The target is a bacterial class II aldolase/adducin N-terminal domain-containing protein.

Target sequence: MGAGDLSAFRSAGRTLFSLGLVKASEGNLSSFDGERLVITRTGSELARLGQGDVLEGTPDAPPLDASSDLALHLEMYRERGPGAIAHAHPPGTVPEDWGEGQAHGTYAHAPTLEDAVDHLVLEARERG

Starting binder: MRDLFRAEIEMRRNPDGTQDFDLGPLTPETERIAERLLESPLISPASKERLRRELAAARAAAR

Predicted complex (target, then binder):
Amino acid sequence: MGAGDLSAFRSAGRTLFSLGLVKASEGNLSSFDGERLVITRTGSELARLGQGDVLEGTPDAPPLDASSDLALHLEMYRERGPGAIAHAHPPGTVPEDWGEGQAHGTYAHAPTLEDAVDHLVLEARERG
Amino acid sequence: MRDLFRAEIEMRRNPDGTQDFDLGPLTPETERIAERLLESPLISPASKERLRRELAAARAAAR
């Protein structure tokens, strides 16, 4: 894992947290260059990602502790190709009939993690 | 940037290792992703059964 990966992931996670789009251990982030997958660890907190929270692997040999959303990230990459994915919970995305304990979020795929985060921010403004 | 993908899906891991799925309003892309998850080797048969039920409920709600 390169130093640039952790820096980009930390920046994206802090942005999402500071804008209220994720709380506690909500959300997850990944990047994929066509061969190498980088994804946040299950249970990680996006507001304070450390080196052990950002994992590297491949689609055929993914990291064992990857986010529970791993399969979904891989199918999104199959749909759209390489890039980055950010998952967050913008306000107003939980339907009333889903119950208080259920989470419902939004995913963005973009060429870079910064772009994916920007899209989630714009989506939150349009809904809010 | 306007070509960004949107899907409203949440996956949660249960204590027994299975996964639950929460699907929001169903879009064509979300439906395709859910269908591919049903074929994914990363999803256990028990978790796929849960996804099938959730997808059926989401399709019924869209009518």
């Amino acid at each position: 894992m390169g130093a640039g990966d952790l820096s980009a992931f930390r920046s994206a996670g802090r942005t999402l947290f500071s804008l209220g789009l994720v709380k506690a251990s909500e959300g997850n982030l990944s990047s994929f260059d066509g061969e190498r997958l980088v994804i946040t660890r299950t249970g990680s907190e996006l507001a304070r990602l450390g080196q052990g929270d950002v994992l590297e692997g491949t689609p055929d040999a993914p990291p064992l502790d990857a986010s529970s959303d791993l399969a979904l990230h891989l199918e999104m990459y199959r749909e759209r190709g390489p890039g980055a994915i950010a998952h967050a919970h913008p306000p107003g995305t939980v339907p009333e009939d889903w119950g208080e304990g259920q989470a419902h979020g939004t995913y963005a795929h973009a060429p870079t993690l910064e772009d994916a985060v920007d899209h989630l921010v714009l989506e939150a403004r349009e809904r809010g | 940037m306007r070509d960004l993908f949107r899907a409203e899906i949440e996956m949660r891991r249960n204590p027994d290792g299975t996964q639950d799925f929460d699907l929001g309003p169903l879009t064509p892309e979300t439906e395709r992703i859910a269908e591919r998850l049903l074929e994914s080797p990363l999803i256990s048969p028990a978790s796929k059964e849960r996804l099938r039920r959730e997808l059926a409920a989401a399709r019924a709600a869209a009518r």

All structures and binding effects here are computed, and none has been tested by experiment.

Trial 1, D3Y+I9E, is computed to be strongly unfavorable. In the starting design, the binder's loop residue Asp3 makes a backbone hydrogen bond to target Arg80, and Ile9, on the first strand, rests against target Leu72. The variant cannot be placed reliably. A charge beside a leucine is a plausible cost, though either replacement could be responsible.

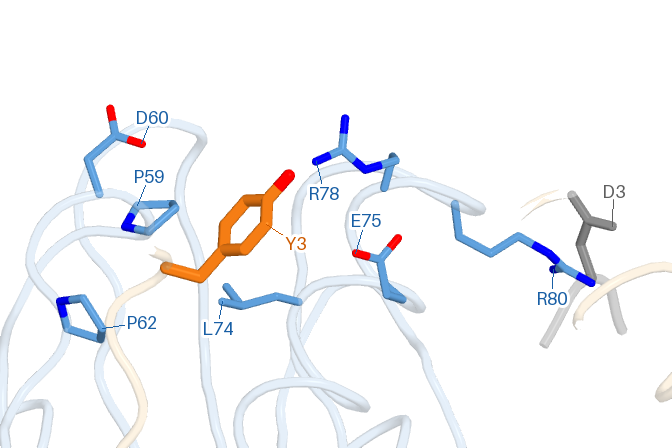
D3Y, with the variant laid onto the earlier pose near target Glu75, Arg78 and Arg80; close-ups show old side chains in gray, new ones in orange and target residues in blue. Here and below, any dashes link polar atoms that lie close in one sampled model; only those that persist from model to model count as bonds in the text.

Trial 2 makes I9S alone, and predicted affinity falls sharply. The model again finds no dependable binding position. Serine is small and polar, so it probably cannot supply the hydrophobic contact that Ile9 makes with target Leu72.

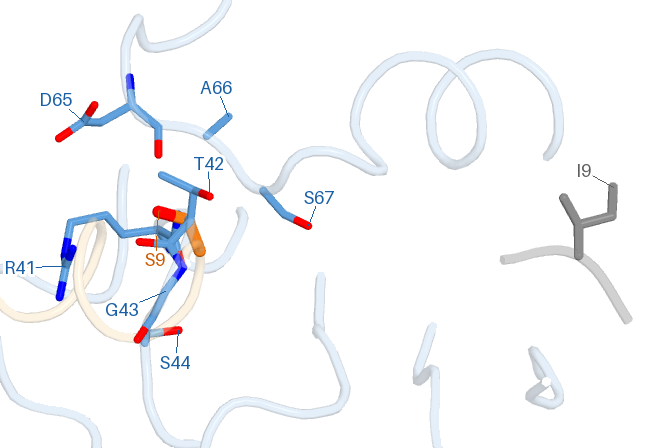
I9S, with the variant laid onto the earlier pose near target Arg41, Thr42 and Ser67.

In trial 3, F5Q+E10S+R12L scores far below the starting design. All three sit on the binder's first strand, where Phe5 lies against target Met76 and Arg80, while Glu10 and Arg12 only graze the target near Ala103. Losing the aromatic ring may matter, but the variant's placement is too uncertain to tell.

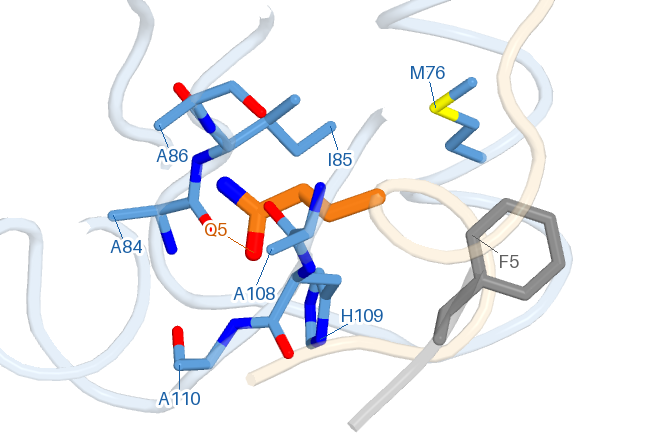
F5Q, with the variant laid onto the earlier pose near target Met76, Ala108 and His109.

Trial 4 is A7V, and predicted affinity rises greatly. The binder's Ala7 pairs with target Tyr107 through a backbone hydrogen bond. Valine keeps that bond and also reaches target Met76. Its branched side chain suits a strand and probably fills space that alanine leaves empty. Elsewhere, binder Phe5 and Arg32 gain contact with target Glu79, while binder Glu29 loses both its salt bridge to Arg80 and its closeness to the like-charged Glu79. This variant becomes the current lead.

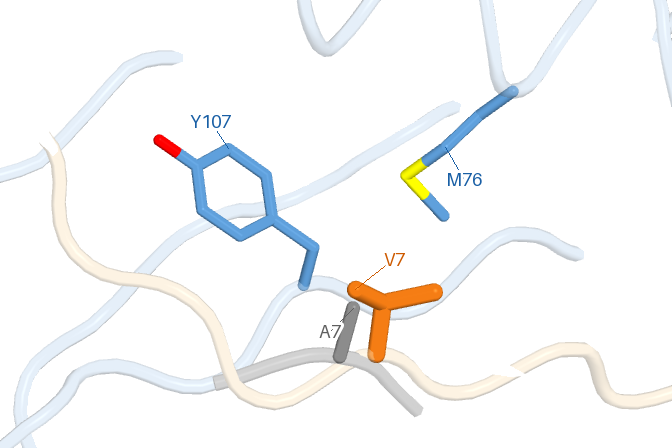
A7V with target Met76 and Tyr107.

With V7L+E10Q+L37Q in trial 5, predicted affinity drops steeply. In the current lead, Val7 touches target Met76, Glu10 hydrogen-bonds to target His89 and the Gly105 backbone, and Leu37, on the binder's first helix, meets target Ala71 and Leu72. The variant has no trustworthy placement. Removing Glu10's charge or making position 37 polar could each hurt, so the result says little about leucine at position 7.

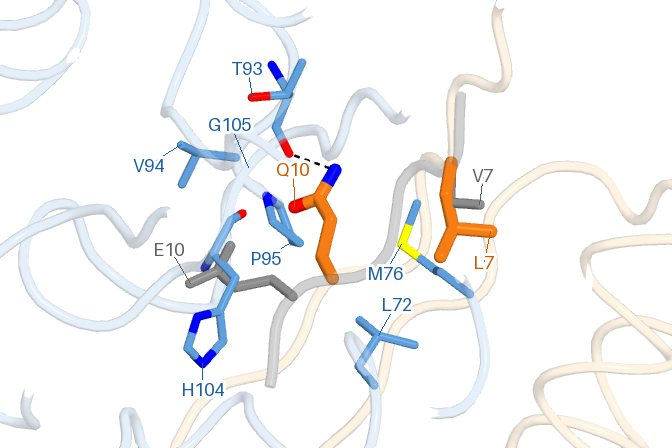
E10Q and V7L with target Leu72, Met76, His104 and Gly105.

Trial 6, L4N+E8Q+D22M, scores about level with the current lead and is not kept. The binder's Asn4 touches target His119, as Leu4 does. Gln8 gives up a salt bridge to target Arg127, but trades a like-charge approach to Glu123 for a hydrogen bond and touches His104. On the second strand, Met22 extends Asp22's contact with target Trp98 to Pro95 and His104. The gains and losses may cancel.

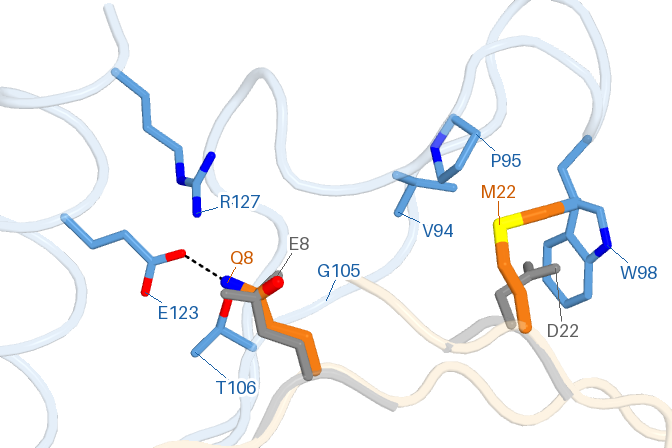
E8Q and D22M with target Pro95, Trp98, Glu123 and Arg127.

E8P+L23F, in trial 7, is computed to be unfavorable. The binder's Pro8 touches target Trp98 but lacks Glu8's salt bridge to Arg127, and position 23 stays marginal with either side chain. Binder Val7 loses its backbone bond to target Tyr107, and Glu10 its bond to His89. Proline has no amide hydrogen and fits poorly in a strand, so it may disturb the pairing around it.

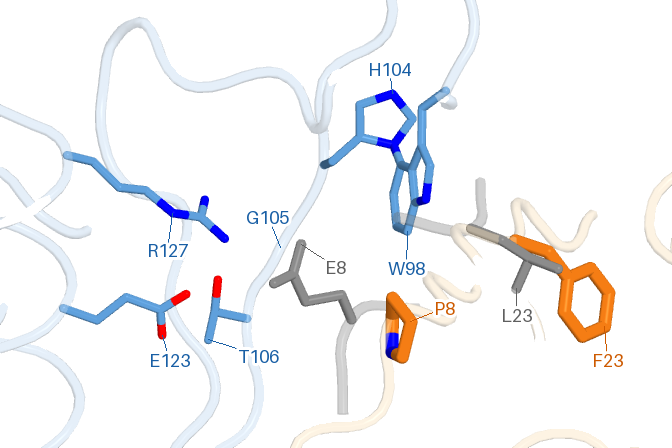
E8P and L23F with target Trp98, His104, Glu123 and Arg127.

In trial 8, R6I+V7Y scores above the current lead in the predictions. The binder's Ile6 gives up Arg6's salt bridge to target Glu123 and contact with Thr106, and lies against Ala108 and His119. Tyr7 keeps the Met76 contact and the backbone bond to Tyr107, while also leaning on Tyr107 and hydrogen-bonding to target Arg80. Binder Ile9 now reaches Tyr107 too, although Phe5 loses contact with Met76, Glu79 and His109. Better nonpolar coverage of the target's strand may explain the gain. Both replacements carry forward.

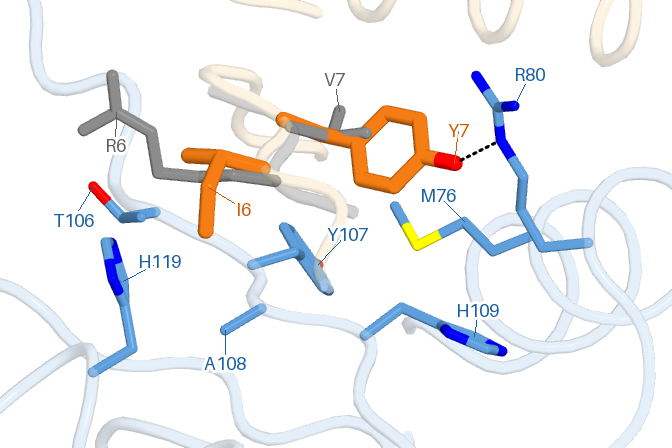
V7Y and R6I with target Met76, Arg80, Tyr107, Ala108 and His119.

Predicted affinity rises in trial 9, with E8S+Q19Y+D22R. The binder's Ser8 gives up Glu8's hydrogen bonds to target His104 and Thr106, but removes a negative charge near Glu123. On the second strand, Tyr19 settles against target Ser68 and bonds to its backbone, where Gln19 only brushes it. Arg22 lies on target Trp98, whereas Asp22 touches Ala103 and His104. Binder Arg13 also reaches Ser68, and Tyr7 loses its bond to Arg80. Less repulsion and new contacts may both help, but no replacement can be credited alone. All three enter the current lead.

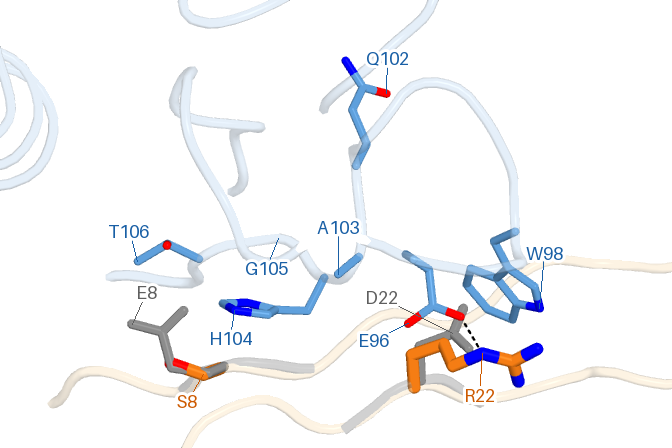
E8S and D22R with target Trp98, Ala103, His104 and Thr106.

For trial 10, F5K+R22E, the computed effect is very unfavorable. The binder's Lys5 keeps Phe5's contact with target Arg80 and its backbone bond to His109, but puts a positive charge beside that arginine. Glu22 loses Trp98 and finds no stable partner. Binder Ile9's backbone bond to target Gly105 and Glu10's bond to His87 also disappear, which new contacts at the binder's N-terminal end apparently do not offset.

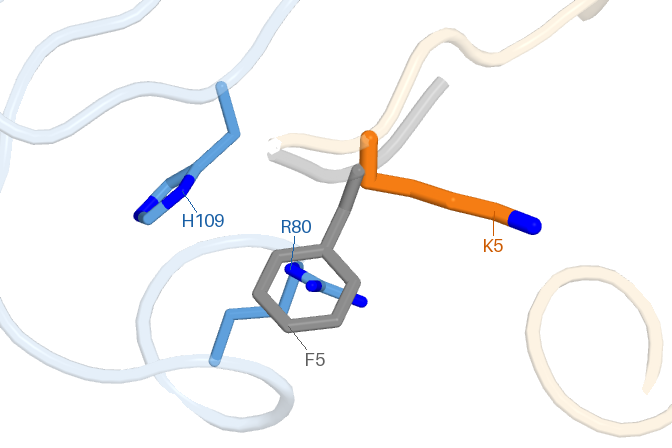
F5K with target Arg80 and His109.

Trial 11, I9H+E10N, scores far below the current lead. The binder's Ile9 touches target Leu72 and Tyr107 and pairs with the Gly105 backbone, whereas His9 makes only glancing contact. Asn10 sits against target Pro95, Trp98 and His104, without Glu10's hydrogen bonds to His87, His89 and Gly105. The shorter, neutral side chain seems a poor partner for these histidines, and the loss at position 9 agrees with trial 2.

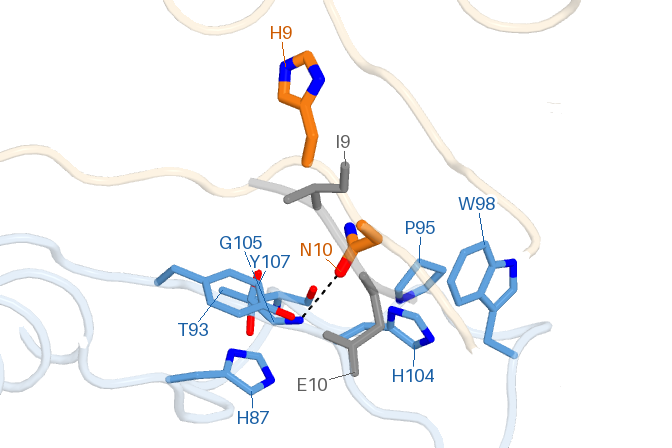
E10N and I9H with target His87, Trp98, His104, Gly105 and Tyr107.

In trial 12, L4H+F5R brings a large fall in predicted affinity. The binder's His4 keeps Leu4's contact with target His119, adds a hydrogen bond to it and touches Ala110. Arg5 retains Phe5's contacts with target Arg80 and His109. These local contacts do not explain the fall. A positive charge next to Arg80 is a possible cause, as in trial 10. Farther away, binder Glu10 loses its bond to target His87, and Arg32 and Ile33 lose some contact with the target's helix.

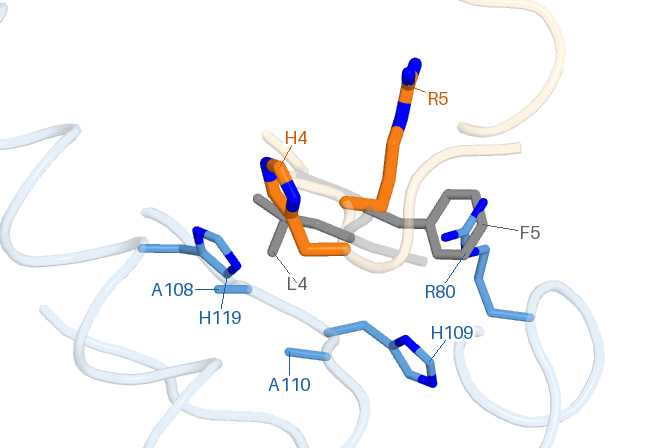
F5R and L4H with target Arg80, His109, Ala110 and His119.

R22N+L37Y, in trial 13, is computed to be highly unfavorable. The binder adopts a different pose, in which Asn22 has no lasting target contact and Tyr37 lies against target Pro111. The contacts of Arg22 with Trp98 and of Leu37 with Ala71 and Leu72 are gone. Tyrosine may be too bulky for the leucine's place between the helices, though the change at position 22 could contribute.

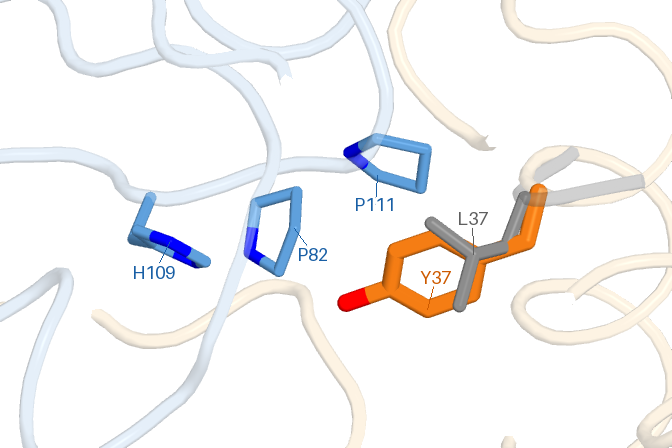
L37Y, with the old binder laid onto the new pose near target Pro82, His109 and Pro111.

Trial 14, D20S, leaves predicted affinity essentially unchanged. Asp20, on the binder's second strand, rests against target Trp98, which serine only skims. Binder Leu42 also loses contact with target Leu70. Neither contact appears essential, and the current lead keeps Asp20.

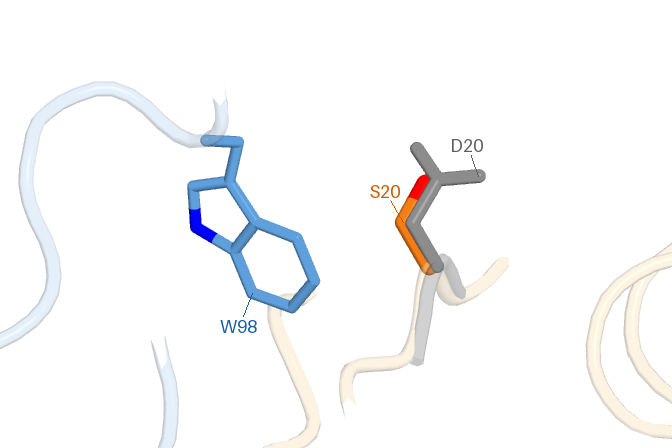
D20S with target Trp98.

Predicted affinity falls a long way in trial 15, with M11N+R22I+S40R. In the current lead, Met11 covers target Asp69 and Leu72, Arg22 lies on Trp98, and the loop residue Ser40 just reaches target Ala71 and Glu75. The variant's position is unresolved. A short polar asparagine may leave Leu72 exposed, but the three effects cannot be separated.

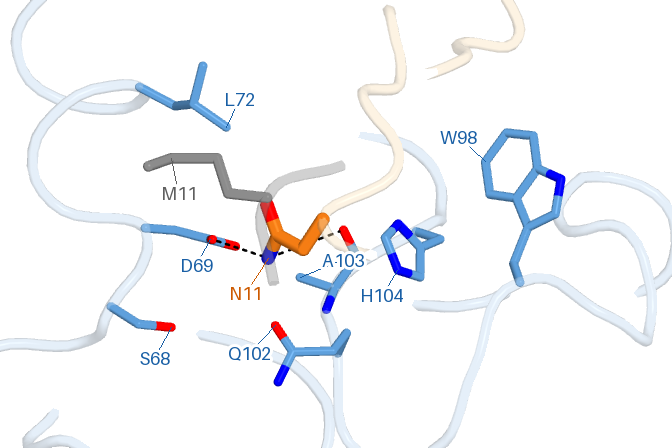
M11N with target Ser68, Asp69 and Leu72.

In trial 16, R36K+L37P scores well below the current lead, by a wide margin. The binder's Arg36 forms salt bridges with target Glu75 and Glu79, beside Leu37's contact with Ala71 and Leu72. No reliable complex emerges. Lysine preserves the charge but has fewer hydrogen-bond donors, and proline probably distorts the helix that presents both residues.

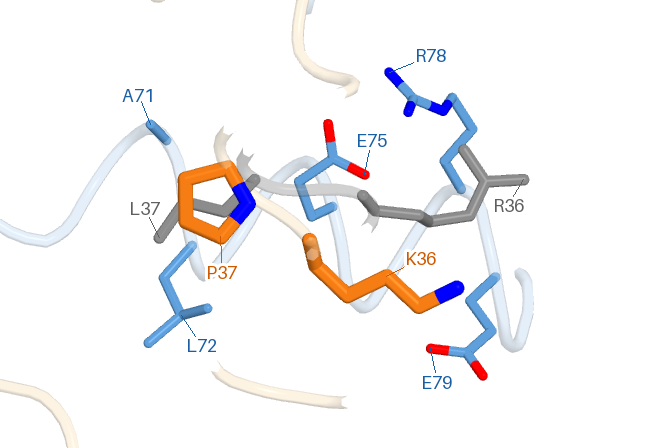
R36K and L37P with target Ala71, Leu72, Glu75 and Glu79.

Trial 17 combines E10K+D20H+P25S and is computed to be strongly unfavorable. The binder's Lys10 touches only target Trp98, losing Glu10's hydrogen bonds to His87, His89 and Gly105, and neighboring Ile9 loses its backbone bond to Gly105. His20 has less contact with Trp98 than Asp20, and Ser25 loses the loop proline's faint contact with target His104. Charge reversal at position 10 is the likeliest cause, since position 20 tolerates a similar loss of contact in trial 14.

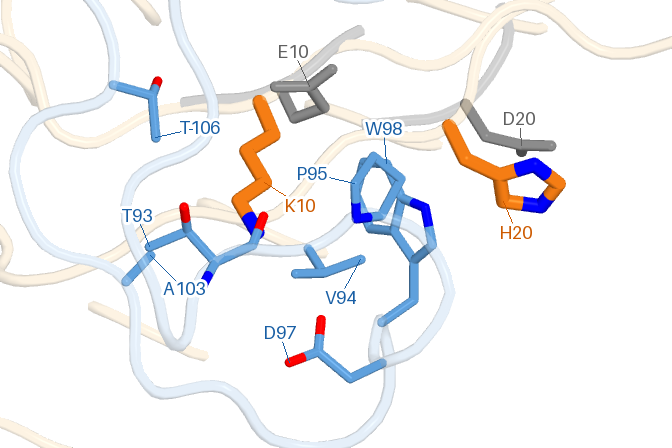
E10K and D20H with target Pro95, Trp98 and Ala103.

The best design is the one from trial 9, which carries R6I+A7Y+E8S+Q19Y+D22R. Its modeled interface is confident, and its predicted affinity is far above that of the starting design.

Final binder: MRDLFIYSIEMRRNPDGTYDFRLGPLTPETERIAERLLESPLISPASKERLRRELAAARAAAR

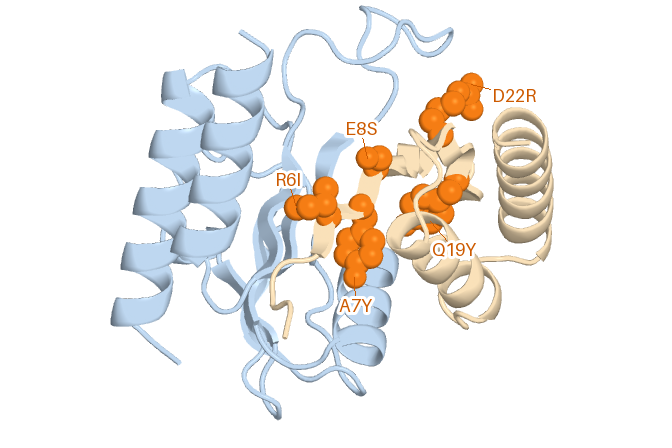
The whole final complex, with the target in pale blue, the binder in pale orange and the side chains that differ from the start as orange spheres.

The predictions favor a binder whose first strand pairs, through positions 5, 7 and 9, with the backbone of target His109, Tyr107 and Gly105. The clearest evidence from single replacements is for a side chain that reaches target Met76 from position 7 and for hydrophobic isoleucine at position 9, against Leu72. Valine serves at position 7, as does tyrosine when accompanied by Ile6.

The remaining preferences come from combined replacements and are less certain. On the first strand, they are phenylalanine at 5 beside target Arg80, an uncharged residue at 8 near Glu123, glutamate at 10 for His87 and His89, and methionine at 11 over Leu72. On the second strand, they are tyrosine at 19 against target Ser68 and a long side chain such as arginine at 22 on Trp98. On the helix, they are arginine at 36 for target Glu75 and Glu79, and leucine at 37 for Ala71 and Leu72. Binder positions 4 and 20 appear more tolerant.

The predictions disfavor polar residues facing target Leu72, positive charge at binder positions 5 and 10, a bulky aromatic at 37, and proline within the pairing strand or the contacting helix.